User: What chemical problem does a binder face on this site of bacterial 5-formyltetrahydrofolate cyclo-ligase?

Expert: The site mixes charged side chains, hydrophobic patches and glycine-containing loops with accessible backbone. A binder has to fit that shape while replacing the hydrogen bonds to water that polar groups lose on burial. All structures and binding changes here are computed, not measured.

User: The target is MTLETRKNALRDEVRRRPRGTPEASRAAQERLLASGLIAGNVGLYRALPSECGTDLLASALGERACFPCVVPGQAELQFRREGGAWSRGPLGVLEPGGELVPLHDIEVLVVPAVAVDLQGRRLGRGRGHYDATLAAFAGRSVALVFESQLVPEVPVGEHDHPVGAVCTEARLVLARSAR

The starting nanobody is QVQLQESGGGLVAAGGSLRLSCAASGNTFSIVLTGWYRQAPGKERELVASIYKYGSTYYADSVKGRFTISRDNAKNTVYLAMASLKPEDTAVYYCAARTSDVIGVLEDREPDYNYWGQGTQVTVSS

Folding the sequences together gives this model.
Amino acid sequence: MTLETRKNALRDEVRRRPRGTPEASRAAQERLLASGLIAGNVGLYRALPSECGTDLLASALGERACFPCVVPGQAELQFRREGGAWSRGPLGVLEPGGELVPLHDIEVLVVPAVAVDLQGRRLGRGRGHYDATLAAFAGRSVALVFESQLVPEVPVGEHDHPVGAVCTEARLVLARSAR
Amino acid sequence: QVQLQESGGGLVAAGGSLRLSCAASGNTFSIVLTGWYRQAPGKERELVASIYKYGSTYYADSVKGRFTISRDNAKNTVYLAMASLKPEDTAVYYCAARTSDVIGVLEDREPDYNYWGQGTQVTVSS
């Protein structure tokens, strides 16, 4: 069975599990805020309906929160604060005015996952931009997920990058750096 | 896809108030920015006010202190409360929304999409 077949099988399995609740989402975010891991500028994500939300984190962090976008031709995500004046394009197109926060100025990345294990291996979806970002990132990385997204083992390949910690509504675990 | 439906326009005397609504449907979780534009007869469309997903706002100088933009996430609706209306506020008001190319684990790079409503007329009589 190929690595991608194993990954897709795991995505399907986790998708069939009960979704996390709004209460679980709040509890997970509160746990992360209370953890002592949050410092400086923090990269967050904008959550899918099926994901643990980041709204309480964003509210607590204010201007320290920044959010990802894709840059053409670049593997790594770029992060920007929300805010600033909108600029008007030729047809009145709304353009974000948020300040760029270079990756080296970010202390913590809070990342989404389809699934994660307690060694910090994460199962994503998409084109690997989070993996490329994590590979270039020197700060702390935390997967923020529901307990139902924890699995015994995430299949990973050469280009998959683990996170340093996992936070759910039930626990926060620092991932082991076994060698 | 996102669809936007404006409502709340109408005729109002100078000094009066109106509240515009912009109800969003479809992939509303992808919206990062919602704004109100207006276009008076013979004039270019101008940005009036906008609101980011997590609450940061912008106002054009011509409306600052008189208009308030707000959001009800449960209803997927953005409001523009307009107070102390003047005849120069007369225009068609358009809701616009911009989506994000990164939502959760979805990392697809697509062109940023701007979606527009049909517009709602606001007329302020002197």

Numbering runs sequentially along each chain. The binder's Glu107, in CDR3, hydrogen-bonds to the target backbone from Arg127 through Tyr130. Is E107G likely to strengthen binding?

Expert: No, it probably weakens it. Glycine makes no lasting contact, and although the binder's Val102 picks up the target's Val70 and Leu77, that apparently cannot replace a carboxylate gathering several backbone hydrogen bonds.

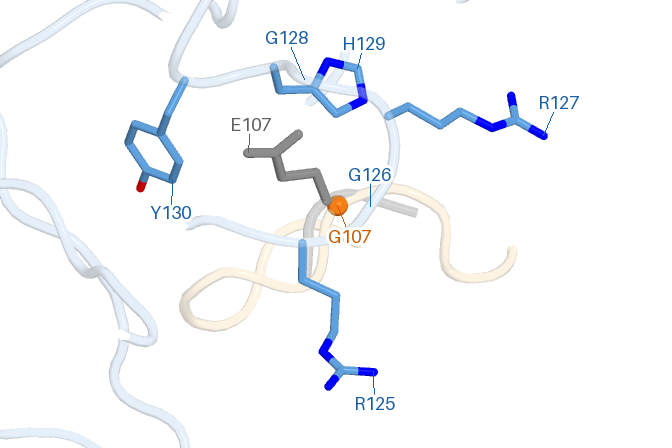
E107G beside target residues Arg125 to Tyr130, with the old side chain gray, the new one orange and the target blue. These views use one predicted model apiece and draw its polar contacts as dashes; the text follows the consensus of the predictions, so the two can differ.

User: Arg109, also in the binder's CDR3, has no stable contact with the target. Is R109N a gain or a loss?

Expert: Seemingly a large loss, with no reliable pose predicted. The contacts don't explain this, though the arginine might support the loop's shape.

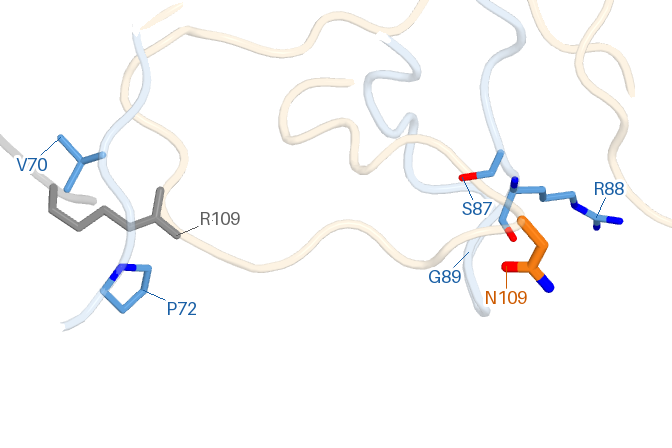
R109N with target residues Val70, Pro72 and Ser87 to Gly89.

User: Tyr58 in the binder's CDR2 rests against the target's Ala85. Is Y58L an upgrade?

Expert: No, a steep predicted downgrade. The nanobody docks differently, and leucine finds no consistent partner. The flat ring may help seat CDR2, though so modest a contact hardly accounts for the whole effect.

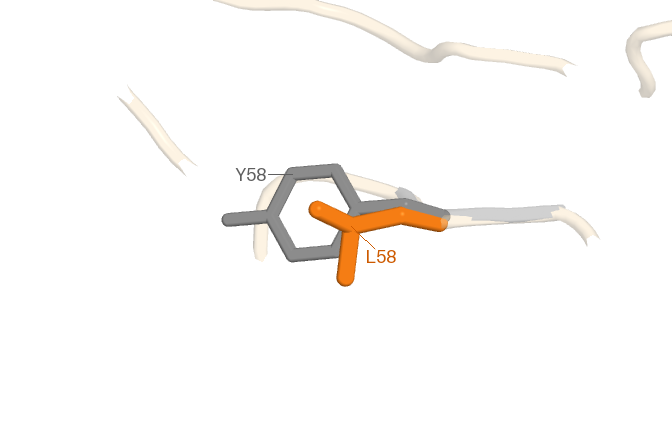
Y58L, with no target residue near enough to be drawn.

User: The binder's Lys53, in CDR2, lies against the target's Arg46. Could K53D give a tighter hold?

Expert: No, a far looser hold is expected, and no convincing pose emerges. Opposite charges look attractive, but aspartate may be too short to replace lysine's packing, and the target's Glu82 is nearby to repel it.

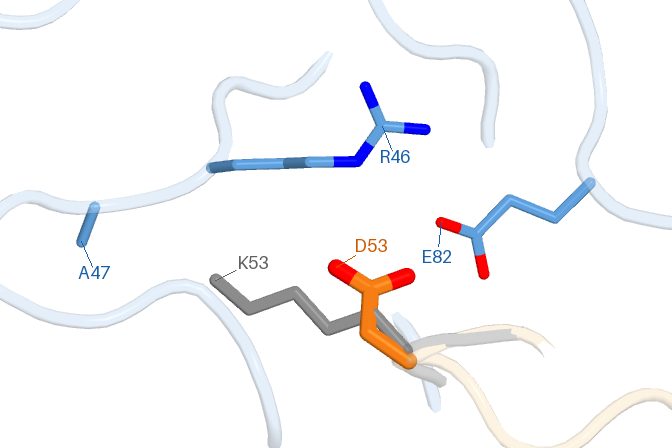
K53D with target residues Arg46, Ala47 and Glu82.

User: Tyr52 in the binder's CDR2 contacts the target's Glu82 and Gly83 and hydrogen-bonds to the backbone of Gly83 and Gly97. Is Y52F likely to strengthen binding?

Expert: No, it probably weakens it greatly, leaving no dependable pose. Phenylalanine lacks only the hydroxyl, which suggests that those hydrogen bonds help position CDR2.

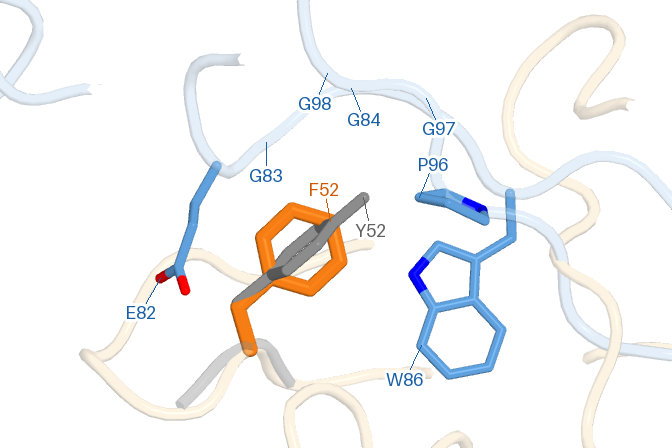
Y52F with target residues Glu82, Gly83, Trp86 and Gly97.

User: Back to the binder's Glu107 and its bonds to the target's Arg127 through Tyr130: is E107D a gain or a loss?

Expert: Seemingly a heavy loss, with the predicted placement uncertain. Aspartate keeps the charge but is one methylene shorter, so it may be unable to reach that backbone. Since it fares worse than glycine, a misplaced charge may cost more than an absent one.

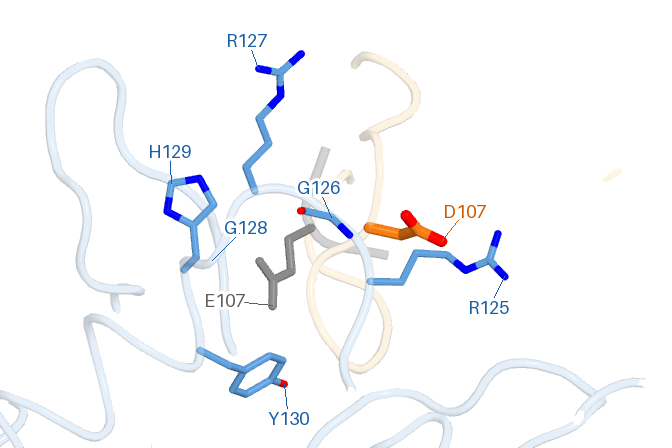
E107D beside target residues Arg125 to Tyr130.

User: Gly104 in the binder's CDR3 makes a backbone-to-backbone hydrogen bond with the target's Arg46. Is G104F an upgrade?

Expert: No, a severe downgrade in the prediction, which yields no trustworthy pose. Two main chains approaching this closely probably leave little room for a side chain.

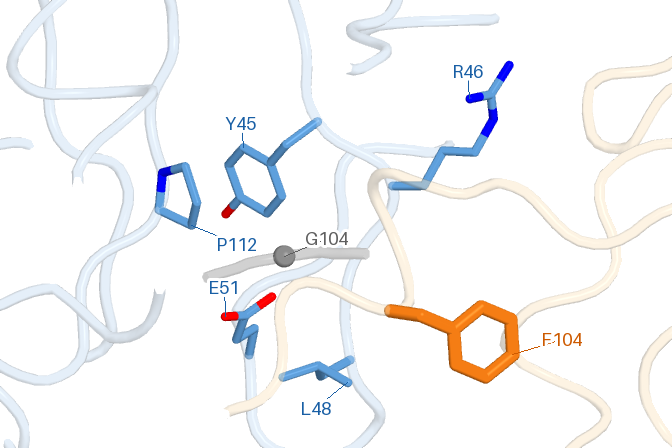
G104F with target residues Tyr45, Arg46, Leu48 and Glu51.

User: Val32 in the binder's CDR1 also touches the target's Arg46. Could V32Y give a tighter hold?

Expert: Yes, a tighter hold is predicted, and this variant becomes the parent. Tyrosine stays against Arg46, and the binder's Ser100 gains a hydrogen bond to that arginine. The binder's Tyr58 moves from the target's Ala85 to Trp86, while its Tyr52 and Arg98 lose backbone bonds to the target's Gly97 and Leu94, respectively. An aromatic face plausibly suits arginine's flat, charged end better than valine does, though the rearrangement may contribute.

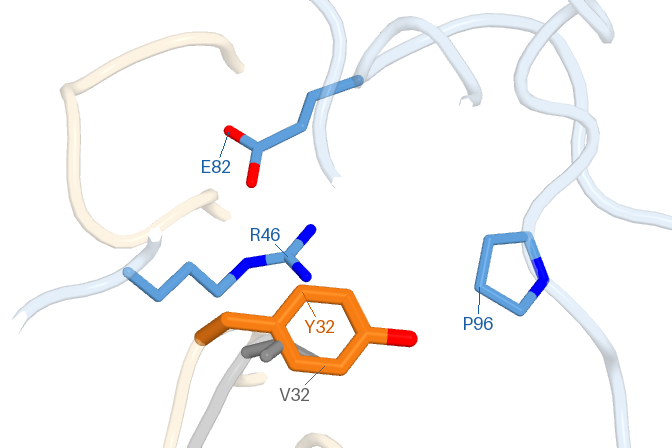
V32Y with target residues Arg46, Glu82 and Pro96.

User: In this parent, CDR2's Tyr54 hydrogen-bonds to the target's Thr54 and nestles against its Asp55, Ala58 and Phe67. Is Y54N likely to strengthen binding?

Expert: No, it probably weakens it sharply. Asparagine only grazes the target's Ala58 and Glu82, the pose moves, and the binder's Phe29 and Tyr58 lose the target's Leu48 and Trp86, respectively. A small amide seems unable to cover the surface that the ring fills.

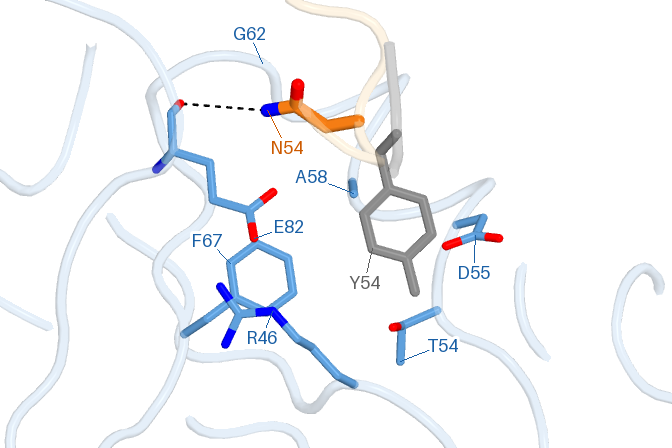
Y54N with target residues Thr54, Asp55, Ala58, Phe67 and Glu82.

User: The binder's Gly104 still pairs with the backbone of the target's Arg46. Is G104R a gain or a loss?

Expert: Seemingly a major loss, without a credible predicted pose. Arginine is flexible and could in principle pair with the target's Glu51, but it presumably meets the same shortage of space as phenylalanine.

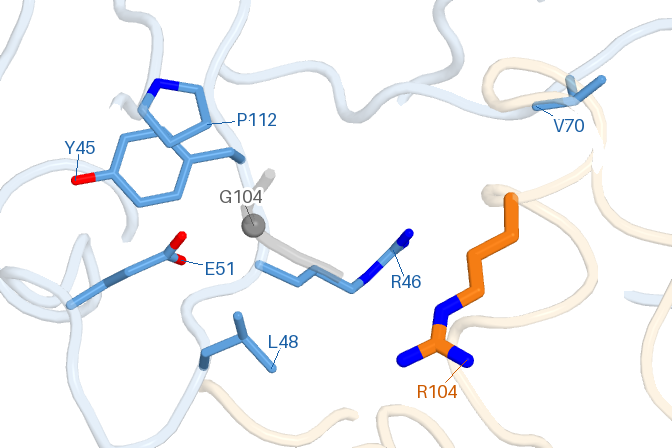
G104R with target residues Tyr45, Arg46, Leu48 and Glu51.

User: At that same backbone pairing, is G104A an upgrade?

Expert: No, another large computed downgrade. The pose slips and the pairing disappears. The binder's Ser100 loses its bond to the target's Arg46, and its Val105 lets go of the target's Glu51 and Pro112. New contacts, including the binder's Ile103 with Arg46 and a Val105 backbone bond to the target's Arg127, do not compensate. If even a methyl is too much, the loop likely needs glycine's small size or its unusual backbone angles.

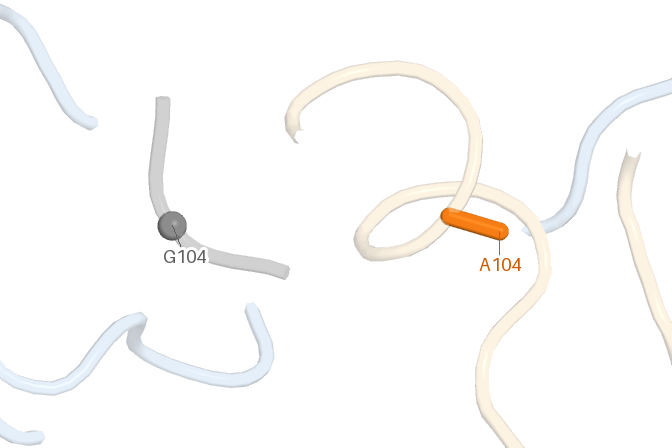
G104A, with no target residue within drawing range.

User: With Tyr32 in place, the binder's Tyr52 contacts the target's Glu82 and Gly83 and bonds only to the Gly83 backbone. Could Y52F give this parent a tighter hold?

Expert: No, the modelled hold is much looser. Phenylalanine keeps Glu82 but loses Gly83, and a new contact between the binder's Asn114 and the target's Leu91 does not make up for it. The hydroxyl appears to matter in both backgrounds.

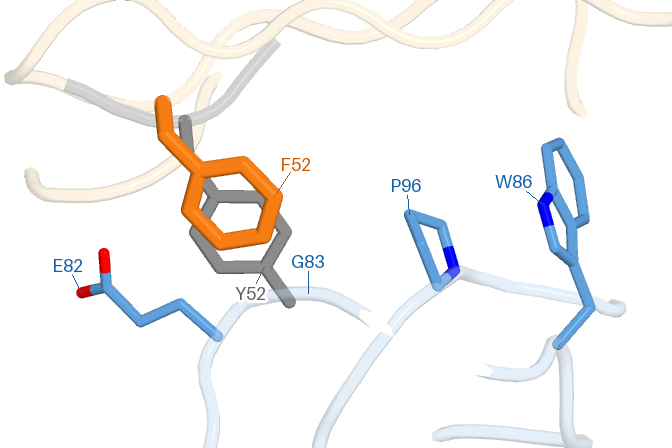
Y52F with target residues Glu82, Gly83, Trp86 and Pro96.

User: The binder's Glu107 now sits against the target's Gly126, His129 and Tyr130, with its backbone partners unchanged. Is E107Y likely to strengthen binding?

Expert: No, it probably weakens it a great deal. Tyrosine touches His129 and Tyr130 but makes none of the hydrogen bonds. Together with glycine and aspartate, this suggests that the loop needs a carboxylate at glutamate's reach.

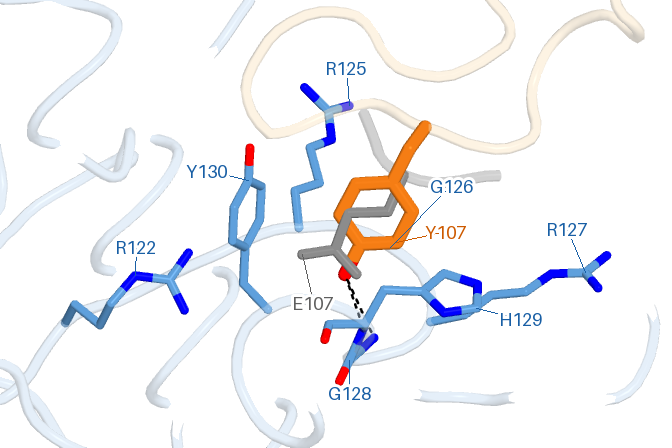
E107Y beside target residues Arg122 and Arg125 to Tyr130.

User: Asp101 in the binder's CDR3 touches the target's Cys69 and Val70 and hydrogen-bonds to the Val70 backbone. Is D101S a gain or a loss?

Expert: Seemingly a gain, so the predicted improvement makes V32Y/D101S the parent. Serine keeps the Val70 contact and bond. The binder's Val102 reaches the target's Tyr130, and the backbone of its Glu107 bonds to the target's Arg127. Against that, the binder's Asp108 loses a salt bridge to Arg127, and its Arg109 brings a like charge close. A neutral hydroxyl may supply the Val70 bond at a lower cost of shedding water, letting the loop settle.

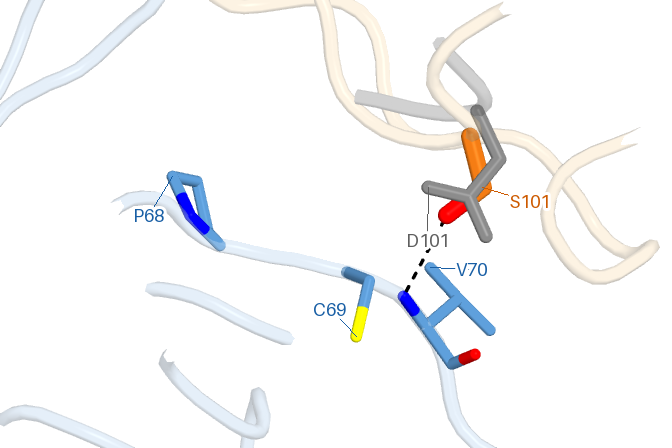
D101S with target residues Pro68, Cys69 and Val70.

User: The binder's neighboring Val102 fits against the target's Pro68, Cys69 and Tyr130. Is V102Y an upgrade?

Expert: No, it is predicted to be a big downgrade. Tyrosine keeps Pro68 and Tyr130 and adds the target's Val70 and Leu77, but loses Cys69. The binder's Ser101 comes away from Val70, and its Ser100 loses the bond to the target's Arg46. The ring seems to wedge its neighbors out of position.

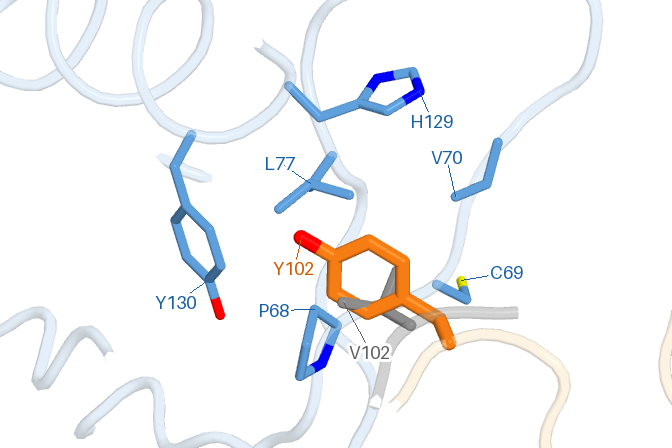
V102Y with target residues Pro68, Cys69, Val70, Leu77 and Tyr130.

User: Which design comes out best overall?

Expert: V32Y/D101S, which is predicted to bind far better than the start, with a confidently modelled interface.

Its sequence is QVQLQESGGGLVAAGGSLRLSCAASGNTFSIYLTGWYRQAPGKERELVASIYKYGSTYYADSVKGRFTISRDNAKNTVYLAMASLKPEDTAVYYCAARTSSVIGVLEDREPDYNYWGQGTQVTVSS

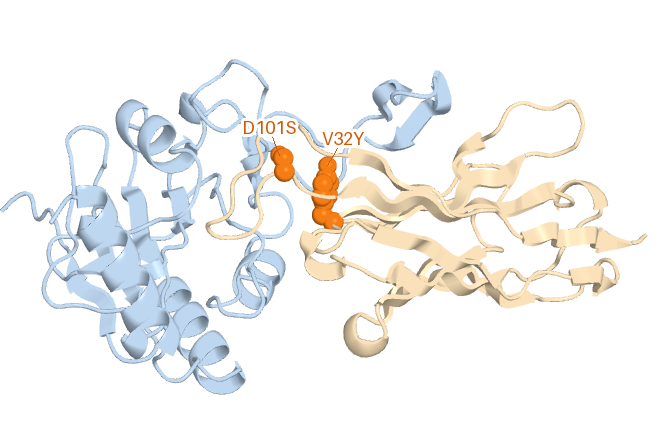
The final complex, with the target pale blue, the binder pale orange and the side chains that differ from the start as orange spheres.

User: What does this target want from a binder?

Expert: The predictions favor a CDR3 that closely follows the target's backbone. That means glutamate at binder position 107 for the target's Arg127 through Tyr130, glycine at 104 against its Arg46, a small neutral hydroxyl at 101 for its Val70, and a compact hydrophobic side chain at 102. The binder's Ile103, Val105 and Leu106 add packing around the target's Leu48, Pro112 to Val114 and Arg125, though no variant tests them.

Outside CDR3, the predictions favor tyrosines: at binder position 32 against the target's Arg46, at 54 against its Ala58 and Phe67, and at 52 and 58, which in the final model make a backbone hydrogen bond and a packing contact, respectively, with its Pro96. The binder's Lys53 and Arg109 are best retained, though the reasons are less clear. The changes to avoid are a side chain at 104, a bulky ring at 102, a different reach or charge at 107, and the loss of the hydroxyl at 52 or the rings at 54 and 58.